# Shaping a minibinder against YjaB

The starting design was a 64-residue, three-helix minibinder directed at YjaB, a putative N-acetyltransferase from Pseudomonadota.

Starting design: MESLADEVERRFREIREVLAPEYPDMLAYYLGEALRAKAAGDPERAREIFLEFLRAFARAAGFR

Target: MIREYKTEDTDALIAIWDNAEPLAHPFLSDDVRNQVRRDTANIYLPNAETWVLENEGAPVGFIAMIGTEIGGLFLAPSEQGKGMGRKMVDHIVAIKGPLTVEVFKDNKIGLPFYERYGFVIIGEGVFDASGDETFKMAMPAS

Structure prediction before any mutation:
Amino acid sequence: MIREYKTEDTDALIAIWDNAEPLAHPFLSDDVRNQVRRDTANIYLPNAETWVLENEGAPVGFIAMIGTEIGGLFLAPSEQGKGMGRKMVDHIVAIKGPLTVEVFKDNKIGLPFYERYGFVIIGEGVFDASGDETFKMAMPAS
Amino acid sequence: MESLADEVERRFREIREVLAPEYPDMLAYYLGEALRAKAAGDPERAREIFLEFLRAFARAAGFR
């Protein structure tokens, strides 16, 4: 089931983030990771349009939207590889239409996921806090 | 009942309370723009400015 975020979910979503984020972003320093963790809990989750994936009544993933841009997409590692990421993106596409995302070039989990979903690279960027390079990706127009 | 423009102003002010010391000037710029949109009676523009801030902050301070 996919539902809207509630403030009560924050601790559960941060636990998901804690377990998933280091697998996707092993290149980030602990200092940068800790800063992003605080900002995720205190700024991004409360203020983005965040949707929660539940399994058996417990949160197992989330997708946080900033307009039509995917700000973050995270799944508990035990739920990865089961089509749940696609399910969350499909849910948002049904509501908002074509999406964009910025993903680290060295994210060996996220980049292949977005490519297989159908996102194409439209540009490059840099994550200022760490200097790591990113791809800007978009779904093709219709 | 809170208007869309008042909600935007409240969210900026709440973020200001938890924001790392490196970013107050960025937040102050976007809050100022949102307050001008509110004064002009344009709550949709105020909301757009808030989303612009979140995107800019995510690129600078990172949510990926």

All structures and shifts in binding described here were computed, not measured. Residues belong to the binder unless assigned to the target.

Helix 1 lay against target Asn42, Ile43 and Asn47, while helix 3 crossed target Tyr44 and Ile66. In the tail beyond it, Phe63 sat among target Thr40, Tyr44, Ala64, Gly71, Gly72 and Phe74. Arg59 and Arg64 formed salt bridges with target Glu102. Each mutant was made from, and compared with, the best design so far, called the current lead.

## The tail and the two contacting helices

The first mutant combined Ala61Leu, Gly62Asn and Phe63Tyr. Ala61 and Gly62 had grazed target Val36 and Phe127, while Phe63 occupied its pocket. Following these changes, predicted binding was reduced. No reliable pose emerged, leaving the cause unresolved.

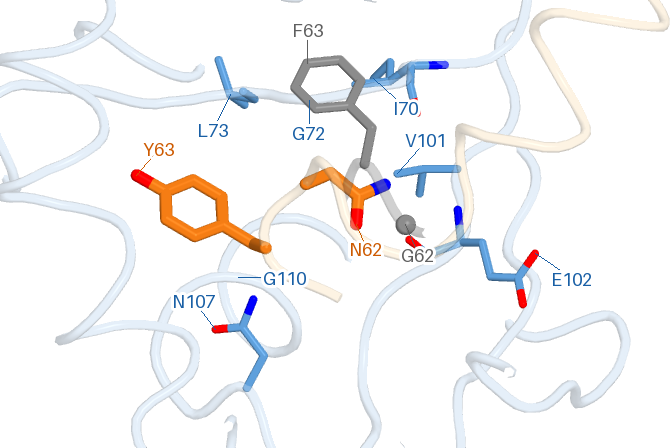
Phe63Tyr and Gly62Asn are overlaid on the earlier pose near target Gly72, Leu73 and Glu102, with old side chains gray, new ones orange and target residues blue. The close-ups each come from a single predicted structure, whose polar contacts are dashed; the text goes by what most predictions agree on, which may be fewer bonds.

Phe63Lys replaced the pocket's aromatic ring alone. The modelled interface was likely worse than the current lead's. The binder could not be placed with confidence, plausibly because burying a charge in a largely nonpolar pocket is costly.

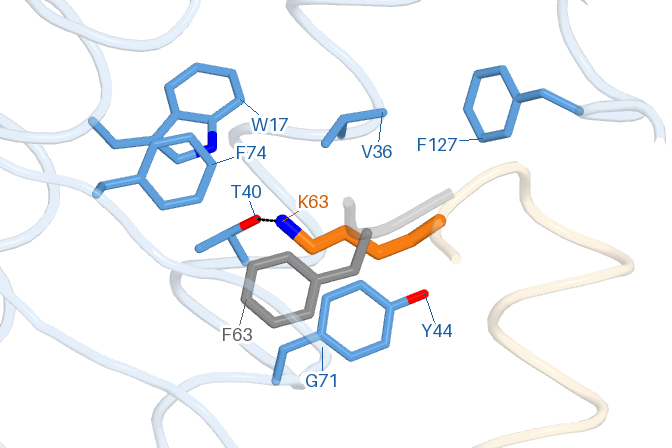
Phe63Lys is shown with target Trp17, Thr40, Tyr44 and Phe74.

Ala20Gln lengthened a loop residue that had brushed target Gln35. Carrying it, the binder was expected to attach about as firmly as before. Glutamine only skimmed target Gln35, Arg38 and Asp39, apparently too lightly to matter, and was not kept.

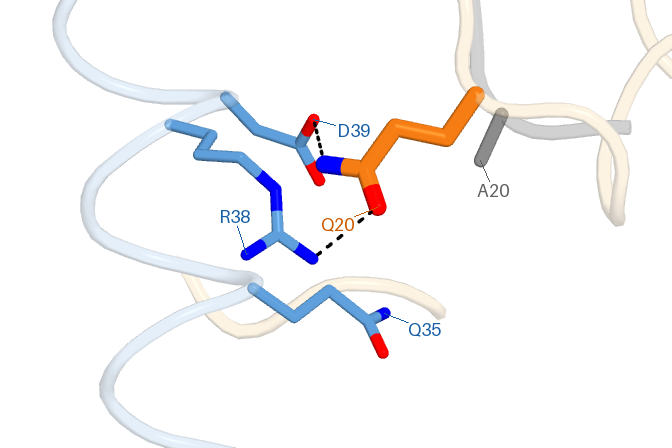
Ala20Gln is shown with target Gln35, Arg38 and Asp39.

Leu54Asn, Arg55Leu and Ala58Ser altered helix 3, where Leu54 had rested against target Asn47 and Ile66, Arg55 against that same isoleucine, and Ala58 against target Tyr44. In simulations, this mutant bound far less favorably. Its placement was uncertain, but making two packing residues polar may have spoiled a hydrophobic face.

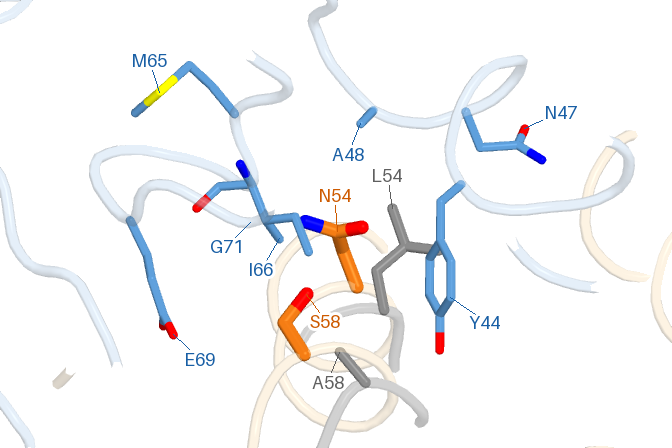
Leu54Asn and Ala58Ser are overlaid on the earlier pose near target Tyr44, Asn47 and Ile66.

Leu19Ile and Ala61Ser changed residues in light contact with target Ile43 and Tyr44, respectively. Predicted binding was essentially unaltered. Ile19 packed against target Ile43 and Ser61 hydrogen-bonded to target Tyr44, yet these contacts brought no evident advantage, and the starting design remained the current lead.

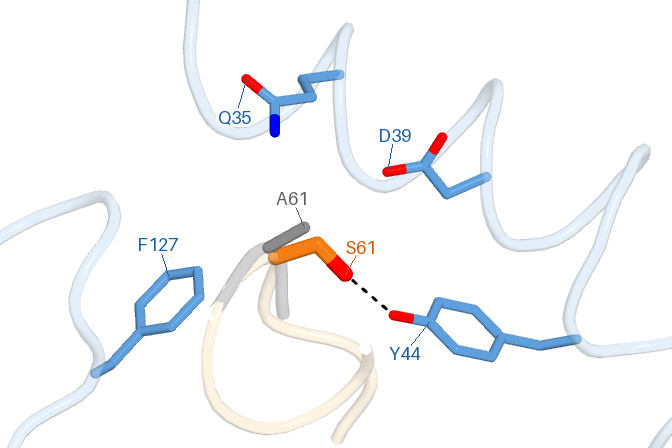
Ala61Ser is shown with target Gln35, Asp39, Tyr44 and Phe127.

Arg55Met, Ala60Tyr and Phe63Gln came next. Arg55 had leaned on target Ile66, Ala60 had grazed target Asp128 and Ala129, and Phe63 had filled the pocket. The computed interface was likely far worse. No dependable pose was found, although polar glutamine would presumably be a poor substitute for a buried ring.

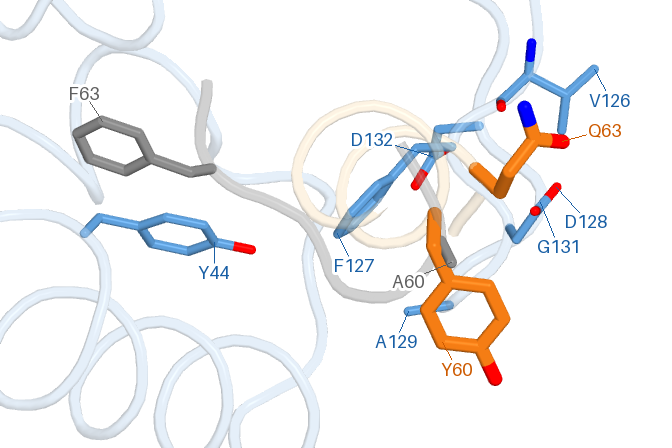
Phe63Gln and Ala60Tyr are overlaid on the earlier pose near target Tyr44, Phe127 and Asp128.

## Around target Asp39 and Tyr44

Glu22Arg, Ala39Gly and Ala61Ser were tried together. Glu22 and Ala39, in helix 2, had made no lasting target contact, and Ala61 had brushed target Asp39 and Tyr44. With these changes, the binder was predicted to attach more firmly, and it became the current lead. Arg22 lay against target Gln35 and formed a salt bridge with target Asp39, Ser61 hydrogen-bonded to target Tyr44, and Gly39 stayed out of contact. Reversing a charge near an acidic residue may have helped, but no change was isolated.

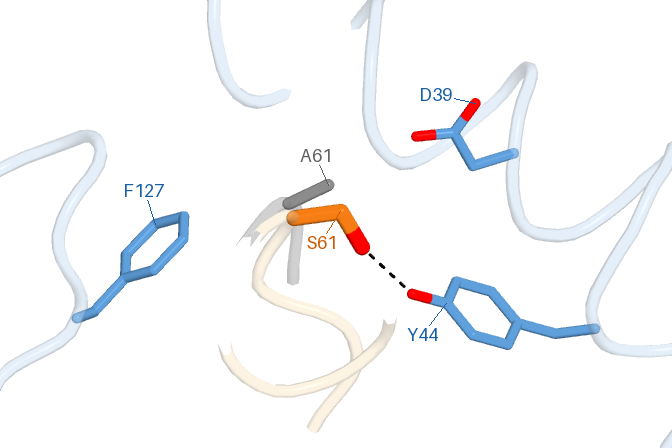
Ala61Ser is shown with target Asp39, Tyr44 and Phe127.

Phe57Tyr, Arg59Gln and Phe63Ile followed. Phe57 had covered target Asp39, Ile43 and Tyr44, Arg59 had paired with target Glu69 and Glu102, and Phe63 had held the pocket. In the modelled complex, binding was far less favorable. Tyr57 gained a hydrogen bond to target Asp39, but both salt bridges vanished and Ile63 found no stable contact, losses that probably outweighed the gain.

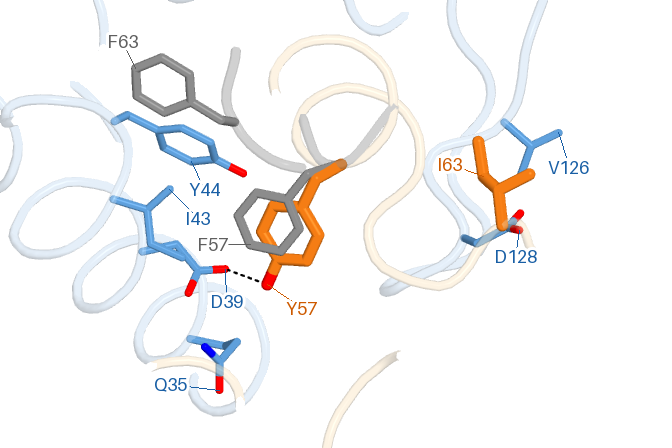
Phe63Ile and Phe57Tyr are shown near target Asp39, Ile43 and Tyr44, with the old binder overlaid on the new pose.

Phe57Leu removed the ring lying across target Asp39, Ile43 and Tyr44. Following this change, predicted binding was enhanced, and the mutant became the current lead. Leucine kept the packing against target Ile43 and Tyr44 and the backbone hydrogen bond to the latter, although Ala58 and Ser61 lost their bonds to that tyrosine. It no longer pressed on target Asp39, suggesting that a compact side chain covered the nonpolar patch without crowding the carboxylate.

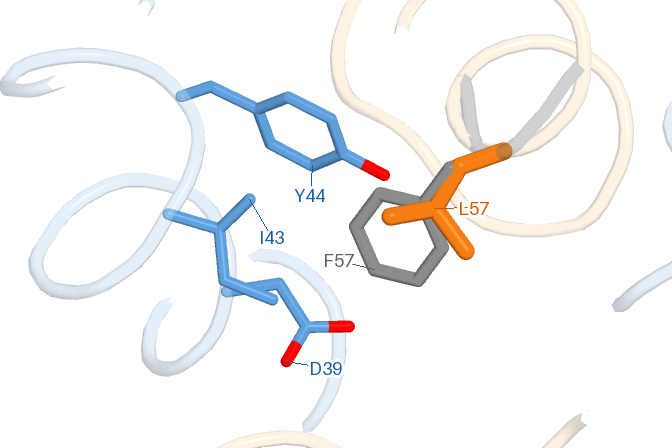
Phe57Leu is shown with target Asp39, Ile43 and Tyr44.

Arg22Glu and Ser61Thr replaced the salt-bridge partner of target Asp39 and a serine now only lightly touching the target. The predicted interface was likely far worse than the current lead's. Thr61 hydrogen-bonded to target Asp39 and Tyr44, but Glu22 lost contact and Leu19 left target Ile43. Charge repulsion or threonine's extra bulk could have contributed.

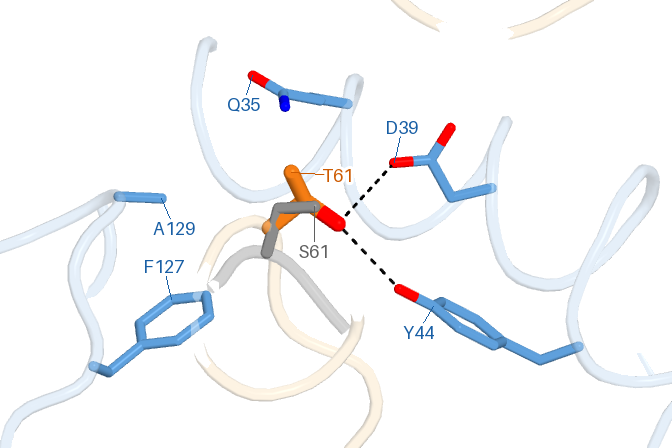
Ser61Thr is shown with target Asp39, Tyr44 and Phe127.

Arg11Tyr, Arg22His and Ala58Tyr spanned all three helices. Arg11 had hydrogen-bonded to target Pro46 and Asn47, Arg22 had paired with target Asp39, and Ala58 had abutted target Tyr44. This binder was expected to attach far less firmly. It had no trustworthy pose, and crowding by tyrosine at position 58 was only one possible cause.

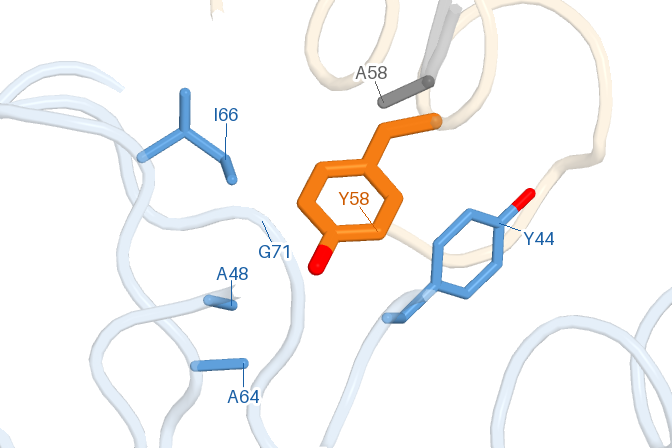
Ala58Tyr is shown with target Tyr44, Ala48, Ala64 and Ile66.

Val18Thr, Arg22Ser and Phe63His replaced residues that had met, respectively, target Asn42 and Ile43, target Asp39, and the pocket. In simulations, the mutant bound far less favorably. Its position was unresolved, perhaps because two nonpolar contacts became polar while a charge was removed.

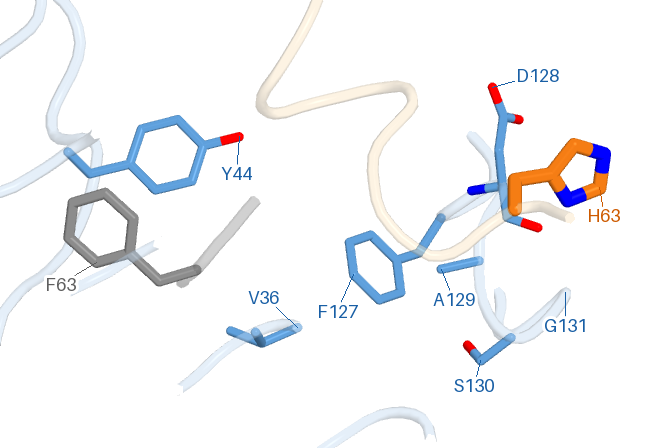
Phe63His is overlaid on the earlier pose near target Val36, Tyr44 and Phe127.

## The surface around target Ile43

Leu54Glu and Leu57Phe replaced one leucine resting on target Asn47 and Ile66 and another on target Ile43 and Tyr44. Computed binding was greatly reduced, with no reliable pose. Restoring phenylalanine undid an earlier gain, and a carboxylate beside target Ile66 may have added a penalty.

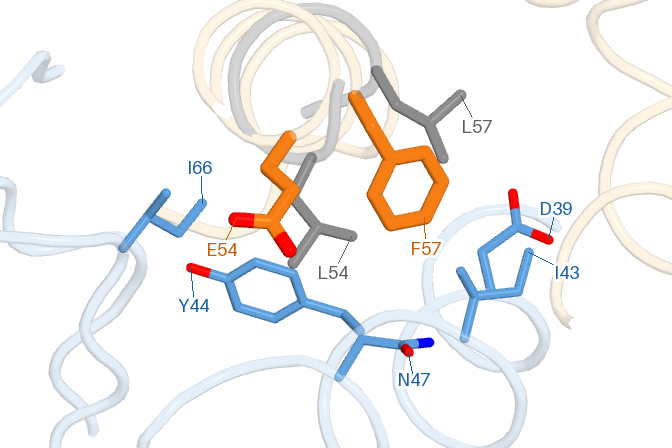
Leu57Phe and Leu54Glu are shown with target Ile43, Tyr44, Asn47 and Ile66.

Leu57Met put an unbranched chain where leucine had met target Ile43 and Tyr44. The modelled interface was likely far worse. Methionine kept the backbone hydrogen bond to target Tyr44 but lost both packing contacts, and a restored bond from Ser61 did not compensate. Shape apparently mattered here as well as hydrophobicity.

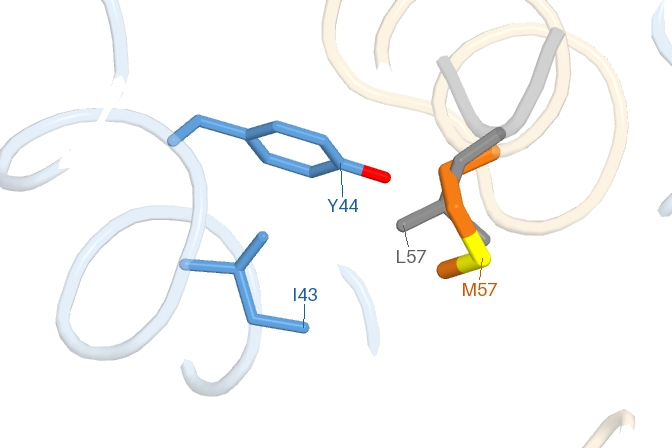
Leu57Met is shown with target Ile43 and Tyr44.

Leu19Phe enlarged a loop residue resting on target Ile43. Carrying it, the binder was predicted to hold far less firmly. The ring reached target Asp39 and Ile43, but Arg11, Val18 and Leu57 lost their respective contacts with target Pro46, Asn42 and Ile43. The added bulk probably displaced its neighbors.

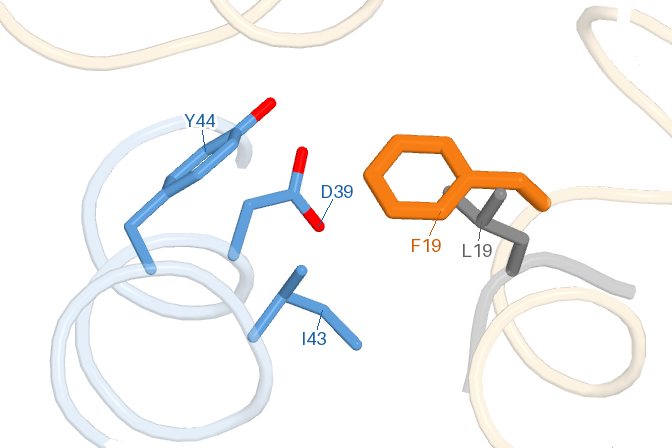
Leu19Phe is shown with target Asp39, Ile43 and Tyr44.

## Helix 2 and the pocket region

Pro24Arg and Leu31Phe changed two helix 2 residues with no persistent target contact. In simulations, this mutant bound far more favorably and became the current lead. Neither new residue engaged the target. Elsewhere, Ser61 regained its bond to target Tyr44, Phe63 reached target Val36, and Arg64 met target Thr134. Meanwhile Leu19's packing, Arg22's salt bridge and a backbone bond from Ala60 were lost. An adjustment within the binder's fold was conceivable, but the contacts did not explain so large a gain or show which change produced it.

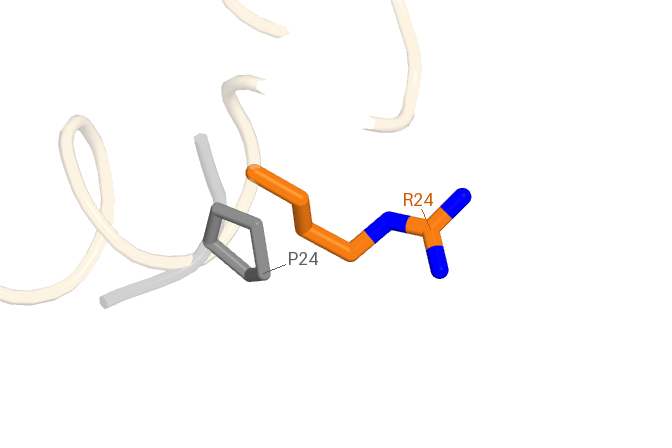
Pro24Arg is shown with no target residue near enough to draw.

Leu51Ala and Phe63Met altered a residue skimming target Ile66 and Gly67, along with the pocket's ring. Following these changes, predicted binding fell sharply. Ala51 still grazed target Ile66 and Met63 remained in the pocket, but Arg55 lost a salt bridge with target Glu69. Flexible methionine may have filled the space less well, though its effect was not isolated.

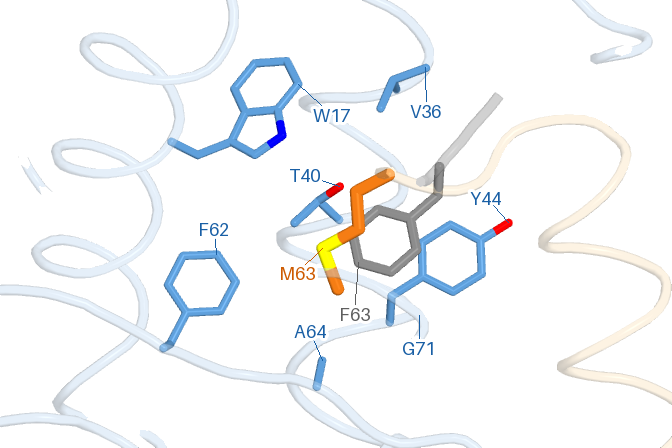
Phe63Met is shown with target Val36, Thr40, Tyr44 and Phe62.

Ser61Asn enlarged the serine hydrogen-bonded to target Tyr44. The computed interface was likely far worse than the current lead's. Asparagine bonded to both target Asp39 and Tyr44, while Phe63 traded contact with target Val36 for target Phe74. The extra bond perhaps failed to repay the cost of accommodating a larger polar group and stripping away its water.

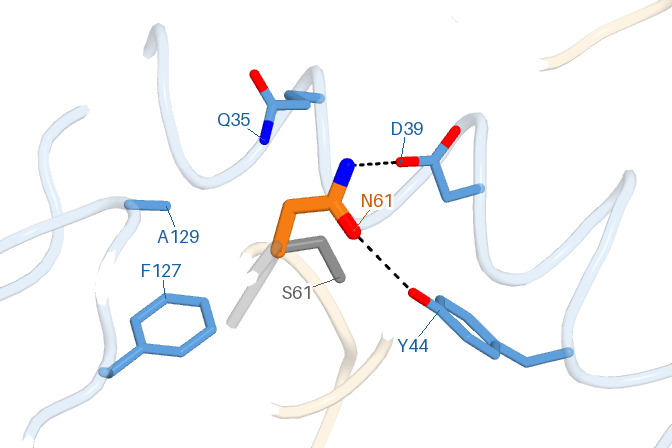
Ser61Asn is shown with target Asp39, Tyr44 and Phe127.

## The whole interface

The best design carried Glu22Arg, Pro24Arg, Leu31Phe, Ala39Gly, Phe57Leu and Ala61Ser. It was predicted to bind far better than the starting design, with a confidently modelled interface.

Best design: MESLADEVERRFREIREVLAPRYRDMLAYYFGEALRAKGAGDPERAREIFLEFLRALARASGFR

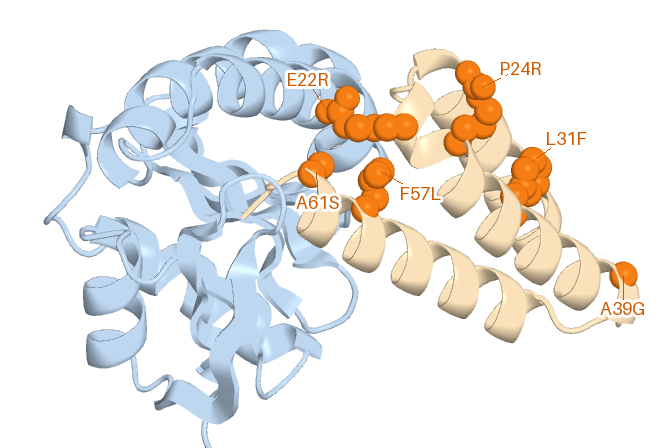
The whole complex is shown with the target pale blue, the binder pale orange and the side chains differing from the start as orange spheres.

The predictions favored a closely fitted nonpolar core: Phe63 in the pocket, branched Leu57 against target Ile43 and Tyr44, and Leu54 and small Ala58 alongside. Ile15, Val18 and Phe50 extended this surface but were never varied. Around it, small, polar Ser61 bonded to target Tyr44, Arg11 bonded to target Pro46 and Asn47, and Arg55, Arg59 and Arg64 complemented the acidic patch of target Glu69 and Glu102. Away from the contact surface, Arg24 and Phe31 were favored as a pair.

Single changes argued against lysine at 63, methionine or phenylalanine at 57, phenylalanine at 19 and asparagine at 61. Combined changes argued, less directly, against other replacements of Phe63, polar residues at 54 and removal of the contacting arginines. Every mutant that added a neutral hydrogen-bond partner for target Asp39 fared far worse, so the predictions favored preserving the fit of the core over collecting extra polar contacts.